# Nanobody design against a Eubacteriales ribbon-helix-helix antitoxin

The target was the ribbon-helix-helix domain antitoxin of a Eubacteriales toxin-antitoxin system.

Target sequence: MLSKNVFIDGIERLVLEYKDKGFDMTKEKAEQWYSFMKNMSESEFNRKIDNCLMTCRRSPTMADVLDIKDNPNETQRPQIPYI

Starting nanobody, numbered sequentially along the chain: QVQLQESGGGLVQAGSSLRLACAATGSEFSLYSLGWYRQAPGKQRGMVAIIFRLGSTRYADSVKGRFTISRDNAKNTVYLQMNSLKPEDTATYYCHASRRRWDDDDFTRENYWGQGTQVTVSS

Structure prediction before any mutation:
Amino acid sequence: MLSKNVFIDGIERLVLEYKDKGFDMTKEKAEQWYSFMKNMSESEFNRKIDNCLMTCRRSPTMADVLDIKDNPNETQRPQIPYI
Amino acid sequence: QVQLQESGGGLVQAGSSLRLACAATGSEFSLYSLGWYRQAPGKQRGMVAIIFRLGSTRYADSVKGRFTISRDNAKNTVYLQMNSLKPEDTATYYCHASRRRWDDDDFTRENYWGQGTQVTVSS
């Protein structure tokens, strides 16, 4: 199981990067995220945090961290569909 | 509780190096993220470098490639190696320690600051 200490370390890295974009972490949000992530290995979790920090330009959702996409190949073509 | 004491500041010429150290009291040092912040007169305090408890680092763009943060959990100490110093690096440098507690009813972030050490870089 993913330790709470490793989980919190990764979340605090996200808070540092994204708080100016509106990211925060309440206890309730942390409990919810951990319930979905607790079965990851530490190395997989840290890779997902690293990937999020390298690619996500907005306040991340859980889906952004987990890298869940509607189409598996969309991560290779960053595109702004409109503004 | 954590108390932080900085050392290693001083007056140096541009192009010189300095190594700052910050000694912490407390047996839980390894649970903290550690960082260095700096403040010049009339400016807001800004992040210089952070080292998270598991070893990830982050640097301000203005210091990348010149400054290196490191930690020694056995000595309860965080370091900032500052190379190729510029007059723009002149500031009071502050040590910072933080952690997010997560216990049954506790989800607070602890923050602790040192008193600061002056670094002055003359041209």

All structures and outcomes here are computed predictions, and no affinity was measured.

## The aromatic contacts and the CDR2 edge

The first variant was F52E/W102V. In the starting design, the initial reference, binder F52 lay against target R13 and L16, and binder W102 against target K4, F7, I8, A30, E31 and Y34. The pair was predicted to be severely damaging, and no reliable complex emerged. Valine probably cannot fill the space of a tryptophan, and glutamate is a poor partner for a leucine.

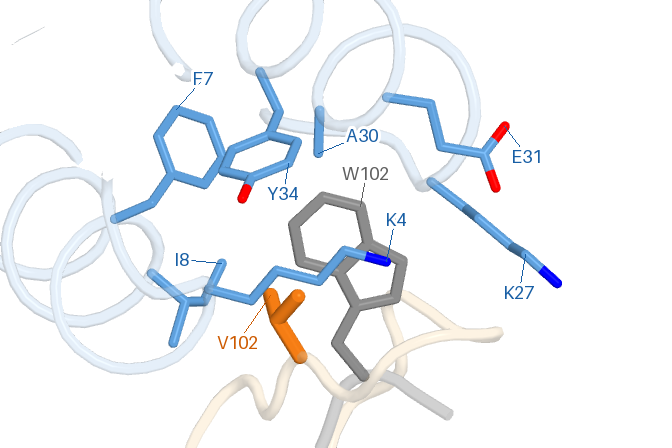
W102V among target K4, F7, I8 and Y34, with the old side chain gray, the new one orange and target residues blue. In every panel, a dashed line is a polar contact in that particular model; the text follows the consensus of the predictions, so the two can differ.

R53K/L54G/R58L/D105S changed binder residues that touched target D9 (R53), V6 and D9 (L54), and L16 and E17 (R58), while D105 only grazed target K27. It was a much poorer predicted binder. Binder K53 formed a salt bridge with target D9, but G54 and S105 held no stable contact, and L58 could not pair with the charge of target E17. The lost packing and charge pairing plausibly outweighed the new bridge.

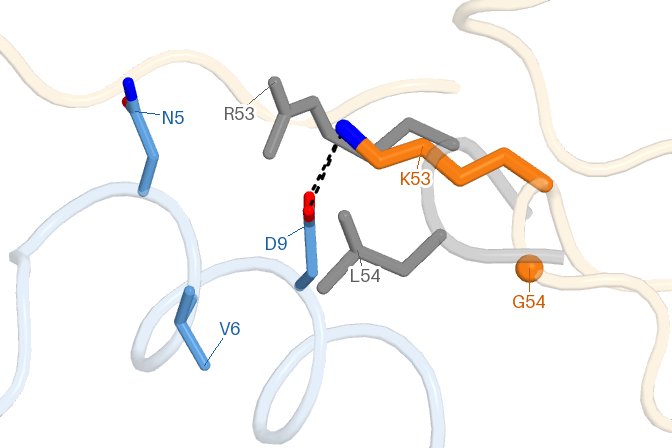
R53K and L54G beside target N5, V6 and D9.

R53W/R58I/R100P/F107D replaced the binder arginines facing target D9, E17 and E12, along with F107, which rested on target I8, M25, T26, K27 and A30. This was predicted to be strongly deleterious. The model found no dependable binding mode, perhaps because the variant removed both the positive charges facing acidic residues and a broad aromatic contact.

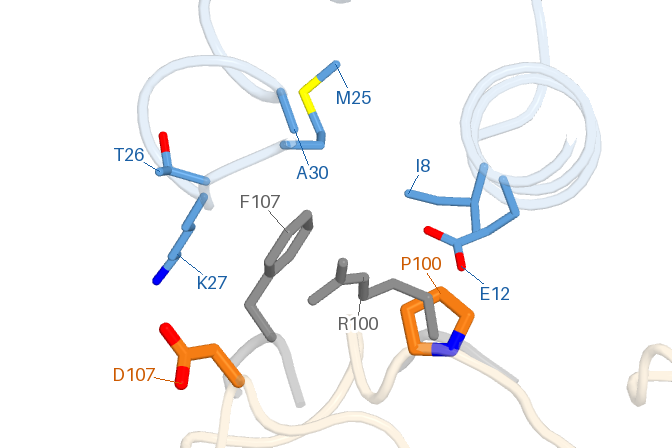
F107D and R100P, laid onto the earlier design's pose, near target I8, E12, M25 and K27.

R53H/L54F/R58N/F107Y altered the binder's CDR2 contacts with target V6, D9, L16 and E17, and the CDR3 ring beside target M25 to A30. The combination was predicted to be damaging. The nanobody shifted: its F54 moved onto target E12, R13 and L16, N58 disengaged, and R100 lost its salt bridge to target E12. New hydrogen bonds, from binder H53 to target D9 and from Y107 to the target M25 backbone, apparently did not compensate.

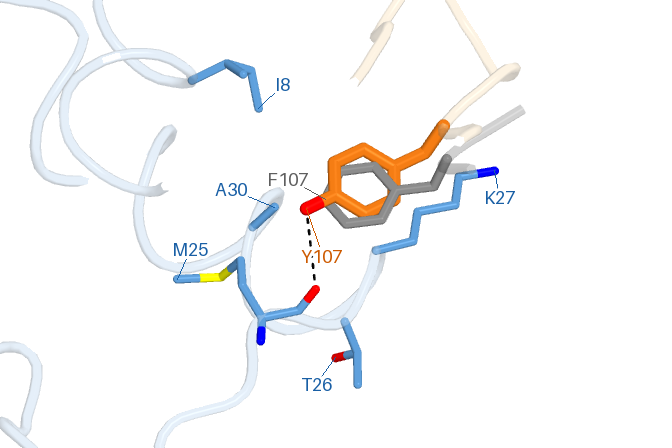
F107Y beside target M25, T26, K27 and A30.

## The surface around target I8 and E12

In S56T/R58K/R100L/D103S, the original binder residues touched target R13 (S56), L16 and E17 (R58), and I8 and E12 (R100), with D103 just reaching K27. The result was a poorer predicted binder. Binder T56 and K58 kept their predecessors' partners, while L100 stayed on target I8 without the E12 salt bridge. Binder F107 also left target I8. These modest changes did not single out a cause.

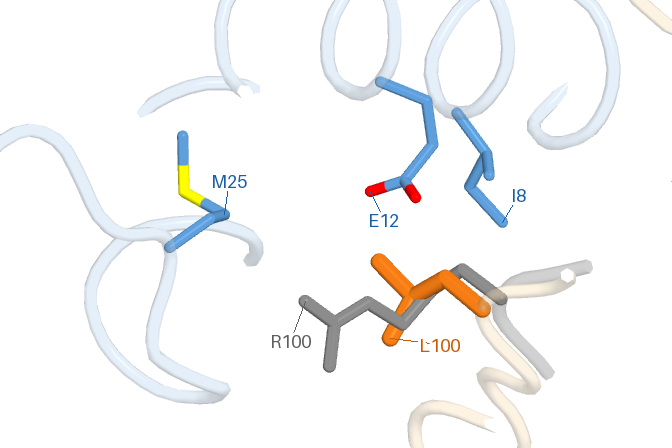
R100L near target I8, E12 and M25.

R53Q/L54N/R100F/F107V exchanged the binder's contacts at target V6 and D9, the arginine paired with target E12, and the ring covering target M25 to A30. It was predicted to be deleterious. Binder F100 spread over target I8, I11, E12, V15 and M25, but V107 reached only K27 and N54 made only glancing contacts. Packing gained in one place was probably offset by losses on either side.

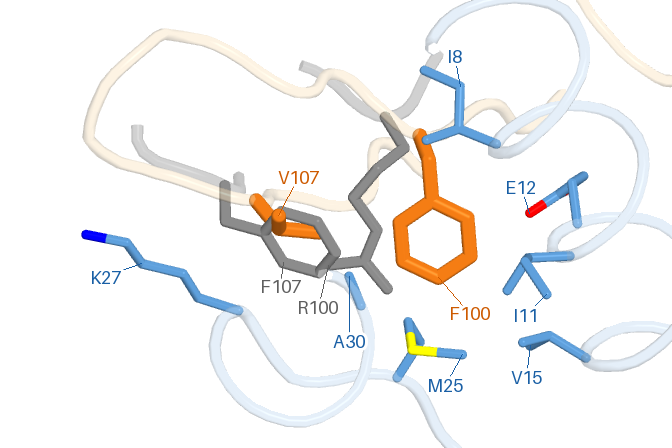
R100F and F107V with target I8, I11, V15, M25 and K27.

R58K/R100L repeated two earlier mutations by themselves, at the binder arginines that touched target L16 and E17, and target I8 and E12. The pair was predicted to be highly beneficial and became the reference. Binder K58 kept both partners, while L100 packed on target I8 and made a backbone hydrogen bond with E12. Nearby, binder F52 reached target E12, and R53 gained target N5 and I8 and was now paired with E12. Removing one arginine may have let CDR2 settle more closely, although neither mutation was tested alone. The contrast with S56T/R58K/R100L/D103S implicated S56T, D103S or both in that variant's setback.

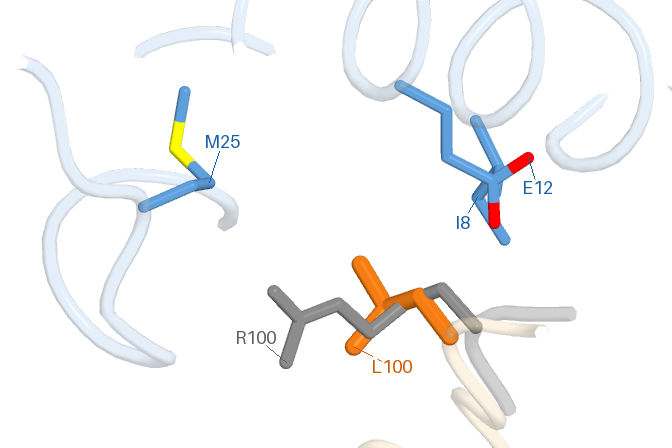
R100L with target I8, E12 and M25.

L54Q/L100R/D105N/F107L restored the binder's arginine at position 100, where leucine had met target I8 and E12. It also changed L54 on target V6 and D9, D105 at the edge of K27, and F107 on M25 to A30. Predicted binding was far poorer. Binder R100 regained its salt bridge with target E12, but R53 lost target N5 and I8, Q54 hardly touched the target, and L107 covered only I8 and K27. The bridge seemed a poor exchange for this packing.

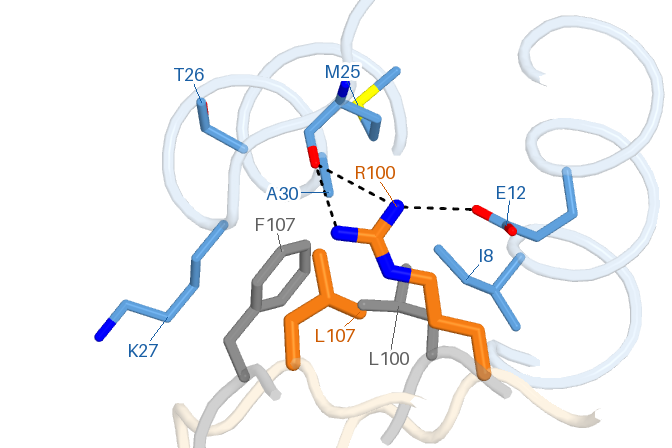
F107L and L100R near target I8, E12, M25 and K27.

## CDR2 along the target helix, and its CDR3 partners

L54Y/S56L enlarged binder L54, which lay on target V6 and D9, and S56, which lay on target R13. The change was predicted to be very damaging. Binder Y54 hydrogen-bonded to target D9 but no longer covered V6, L56 only brushed R13, and R53 lost target N5 and I8. Larger side chains may have kept the loop from lying close to the helix.

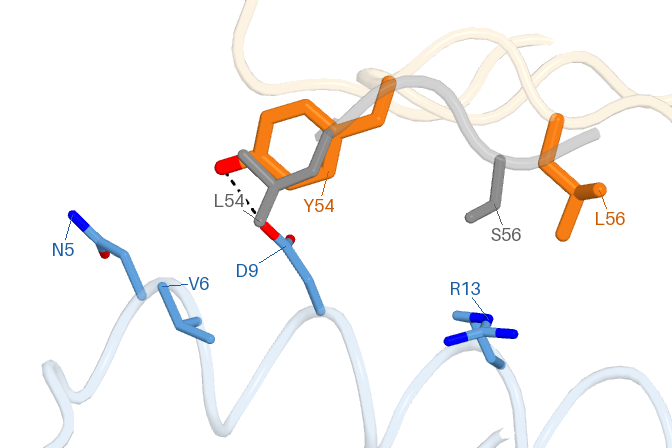
L54Y and S56L beside target V6, D9 and R13.

L54Y/W102V/D105W/F107Y combined mutations at the binder's contact with target V6 and D9, its loose contact with K27, and the rings resting around target F7 and M25. This was a far poorer predicted binder, with no trustworthy pose. The loss of W102 was a likely contributor, since the earlier variant carrying W102V had also lacked a clear pose.

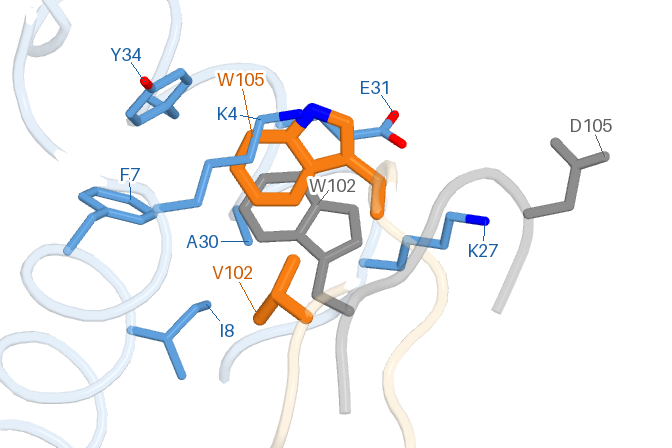
W102V and D105W near target F7, I8, K27 and Y34.

F52Y/L100F changed binder F52, on target E12, R13 and L16, and L100, on target I8 and E12. Together they were predicted to be deleterious. Binder F100 again covered target I8, I11, E12, V15 and M25, but CDR2 loosened: Y52 lost target E12, R53 lost N5 and I8, and L54 lost V6. The added hydroxyl may have disturbed the loop, though the two effects could not be separated.

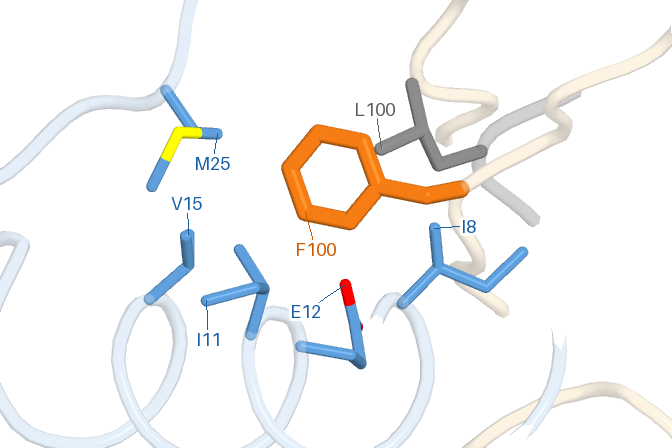
L100F against target I8, I11, E12, V15 and M25.

E28D/K58R/D103S/N111D changed three binder residues with no lasting target contact, plus K58, which touched target L16 and E17. The variant was predicted to be strongly deleterious. Binder R58 kept the E17 salt bridge but packed on target L53 in place of L16, and binder R53 lost target N5 and I8. Lysine may fit this spot better than arginine. However, D103S had also appeared in an earlier weaker variant, so an indirect effect through CDR3 remained possible.

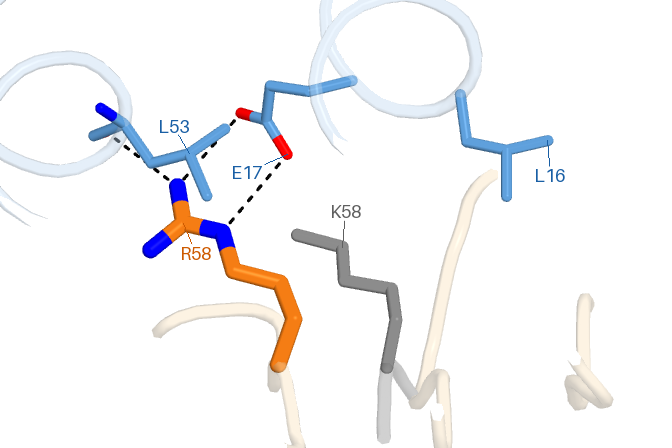
K58R near target L16, E17 and L53.

F52L/W102N removed the binder ring on target E12, R13 and L16 and the tryptophan surrounded by target K4, F7, I8, A30, E31 and Y34. A much poorer predicted binder resulted. The pose moved, and although binder L52 still met target R13 and L16, N102 touched only K4. A small polar residue presumably left the largely hydrophobic tryptophan site unfilled.

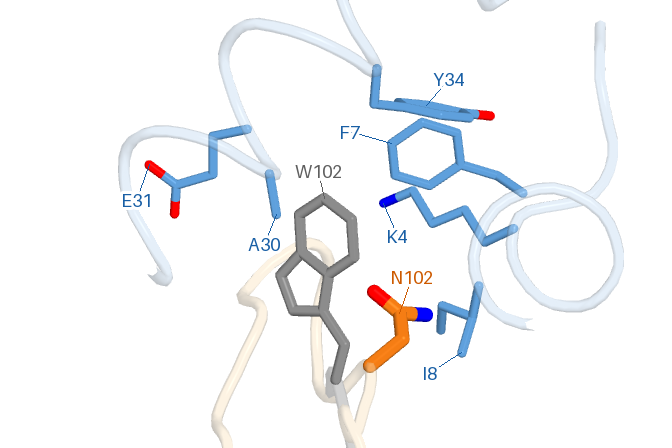
W102N among target K4, F7, I8 and Y34.

R53N/L54V/S56N/D105E replaced binder R53, which spanned target N5, I8, D9 and E12, together with L54 on V6 and D9, S56 on R13, and D105 near K27. The set was predicted to be severely damaging. Binder N53 and V54 touched only target D9, N56 stayed on R13, and E105 made no stable contact. The shorter side chains at 53 and 54 probably lacked the necessary reach, and asparagine offered no charge for target E12.

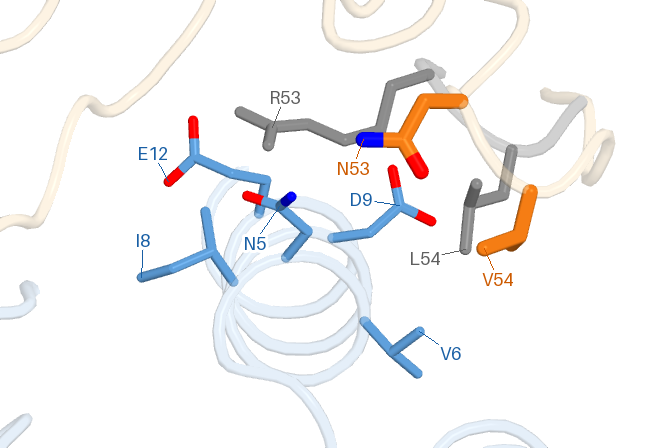
R53N and L54V beside target N5, V6, I8, D9 and E12.

I50R/F52M/L54Y/D105E altered binder I50 on target L16, F52 on E12, R13 and L16, L54 on V6 and D9, and D105 near K27. It was predicted to be highly deleterious. Binder R50 still met target L16, and E105 made a backbone hydrogen bond with K27, but M52 lost R13 and Y54 lost V6. Binder R53 and S56 also gave up contacts, suggesting a looser fit across CDR2.

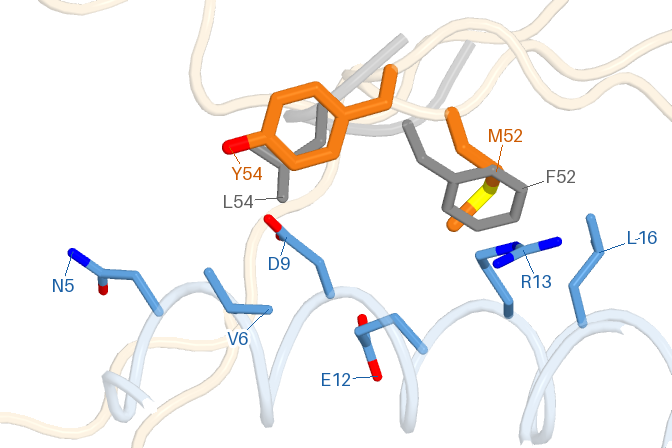
F52M and L54Y along target V6, D9, E12, R13 and L16.

## CDR3 and neighboring positions

I50L/F52M/R99W/L100E changed the binder pair covering target L16, along with R99, which skimmed target E12, and L100, which met I8 and E12. This was a far poorer predicted binder, and no convincing complex was obtained. A glutamate beside the acidic target E12 and nonpolar I8 was one plausible liability among the four mutations.

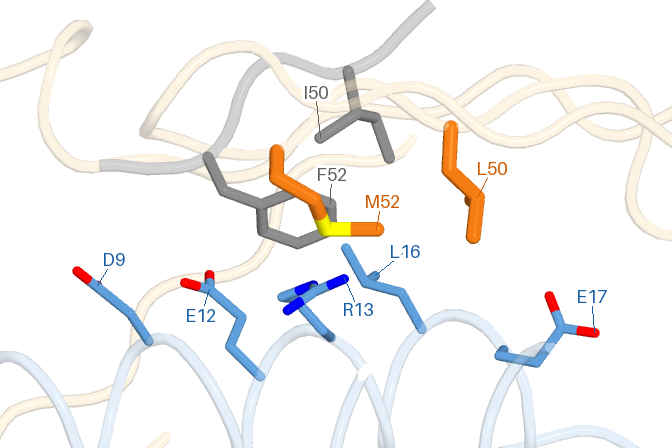
F52M and I50L near target E12, R13 and L16.

S30E/L100F/R109P/N111D changed binder L100, on target I8 and E12, and R109, which paired with target D24 and hydrogen-bonded to the M25 backbone. Binder S30 and N111 had no lasting contacts. The variant was predicted to be advantageous and became the reference. Binder F100 kept the backbone hydrogen bond with target E12 and packed on E12, V15 and M25, while D105 gained a backbone hydrogen bond with K27. Binder E30, P109 and D111 stayed clear of the target. The ring may have helped here because CDR2 kept its contacts, unlike in the earlier F100 variants, and proline may have stiffened CDR3. No single mutation could be credited.

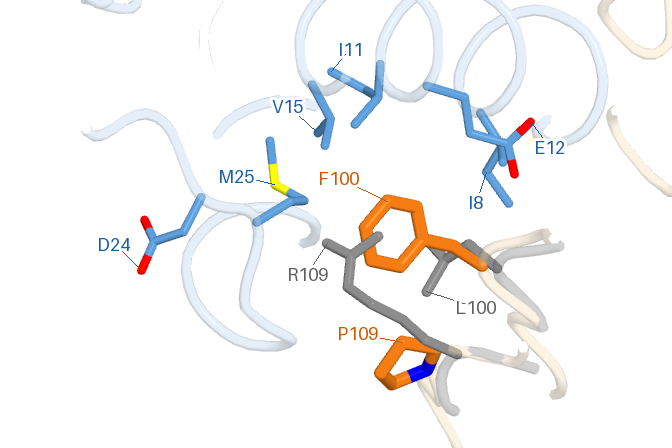
L100F and R109P near target E12, V15, D24 and M25.

K58H/R99W/W102F/D105E replaced binder K58 on target L16 and E17, R99 at the edge of E12, W102 in the site around F7 and Y34, and D105 at K27. It was predicted to be very damaging, leaving the binding mode unresolved. Histidine, mostly uncharged, would pair less well with target E17, and phenylalanine may be too small for the tryptophan site.

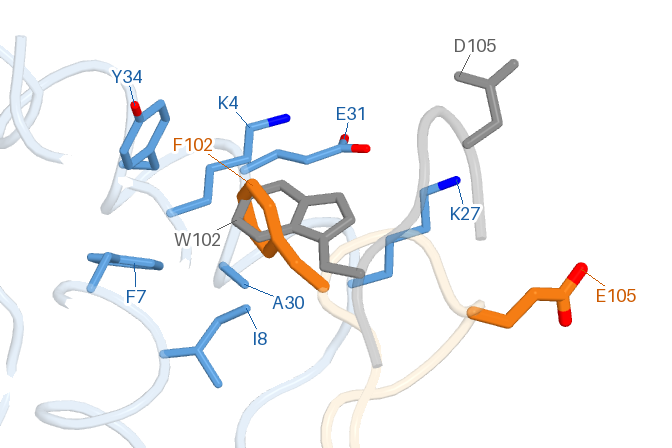
W102F and D105E near target F7, I8, K27 and Y34.

## What the target favors

The best design carried S30E/R58K/R100F/R109P/N111D relative to the start. It was a far better predicted binder, with a confidently modelled interface.

Final sequence: QVQLQESGGGLVQAGSSLRLACAATGSEFELYSLGWYRQAPGKQRGMVAIIFRLGSTKYADSVKGRFTISRDNAKNTVYLQMNSLKPEDTATYYCHASRFRWDDDDFTPEDYWGQGTQVTVSS

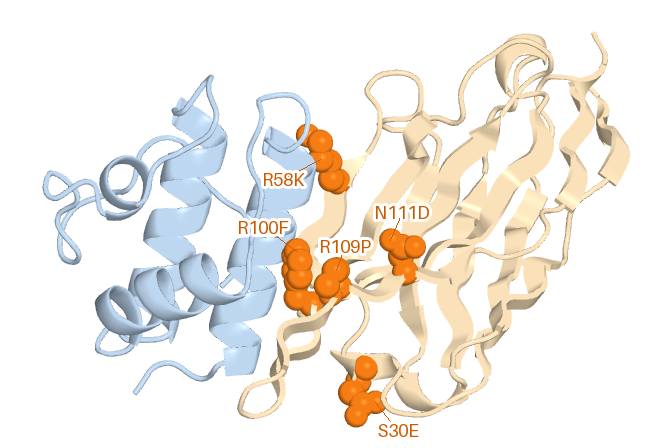
The whole final complex, with the target pale blue, the binder pale orange and side chains that differ from the start as orange spheres.

The predictions favor large hydrophobic side chains in the binder's CDR3: W102 among target K4, F7, I8, A30, E31 and Y34, and F107 over target M25 to A30. Every variant that replaced either fared worse, though always with other mutations present. At binder position 100, both improvements carried leucine or phenylalanine, with a backbone hydrogen bond to target E12. Neither residue guaranteed a gain in other combinations.

In CDR2, the predictions favor nonpolar I50 and F52 over target L16, L54 on target V6 and D9, and a small S56 against target R13. They also favor long, positively charged side chains facing the acidic residues, with binder R53 at target E12 and K58 at E17. By contrast, the salt bridges from binder positions 100 and 109 appeared dispensable.

The models argue against shrinking the aromatic residues, adding bulk at binder positions 54 and 56, placing an acid at 100, or trading packing for an isolated polar bond. Changes that pulled binder R53 away from target N5 and I8 repeatedly accompanied weaker predicted binding.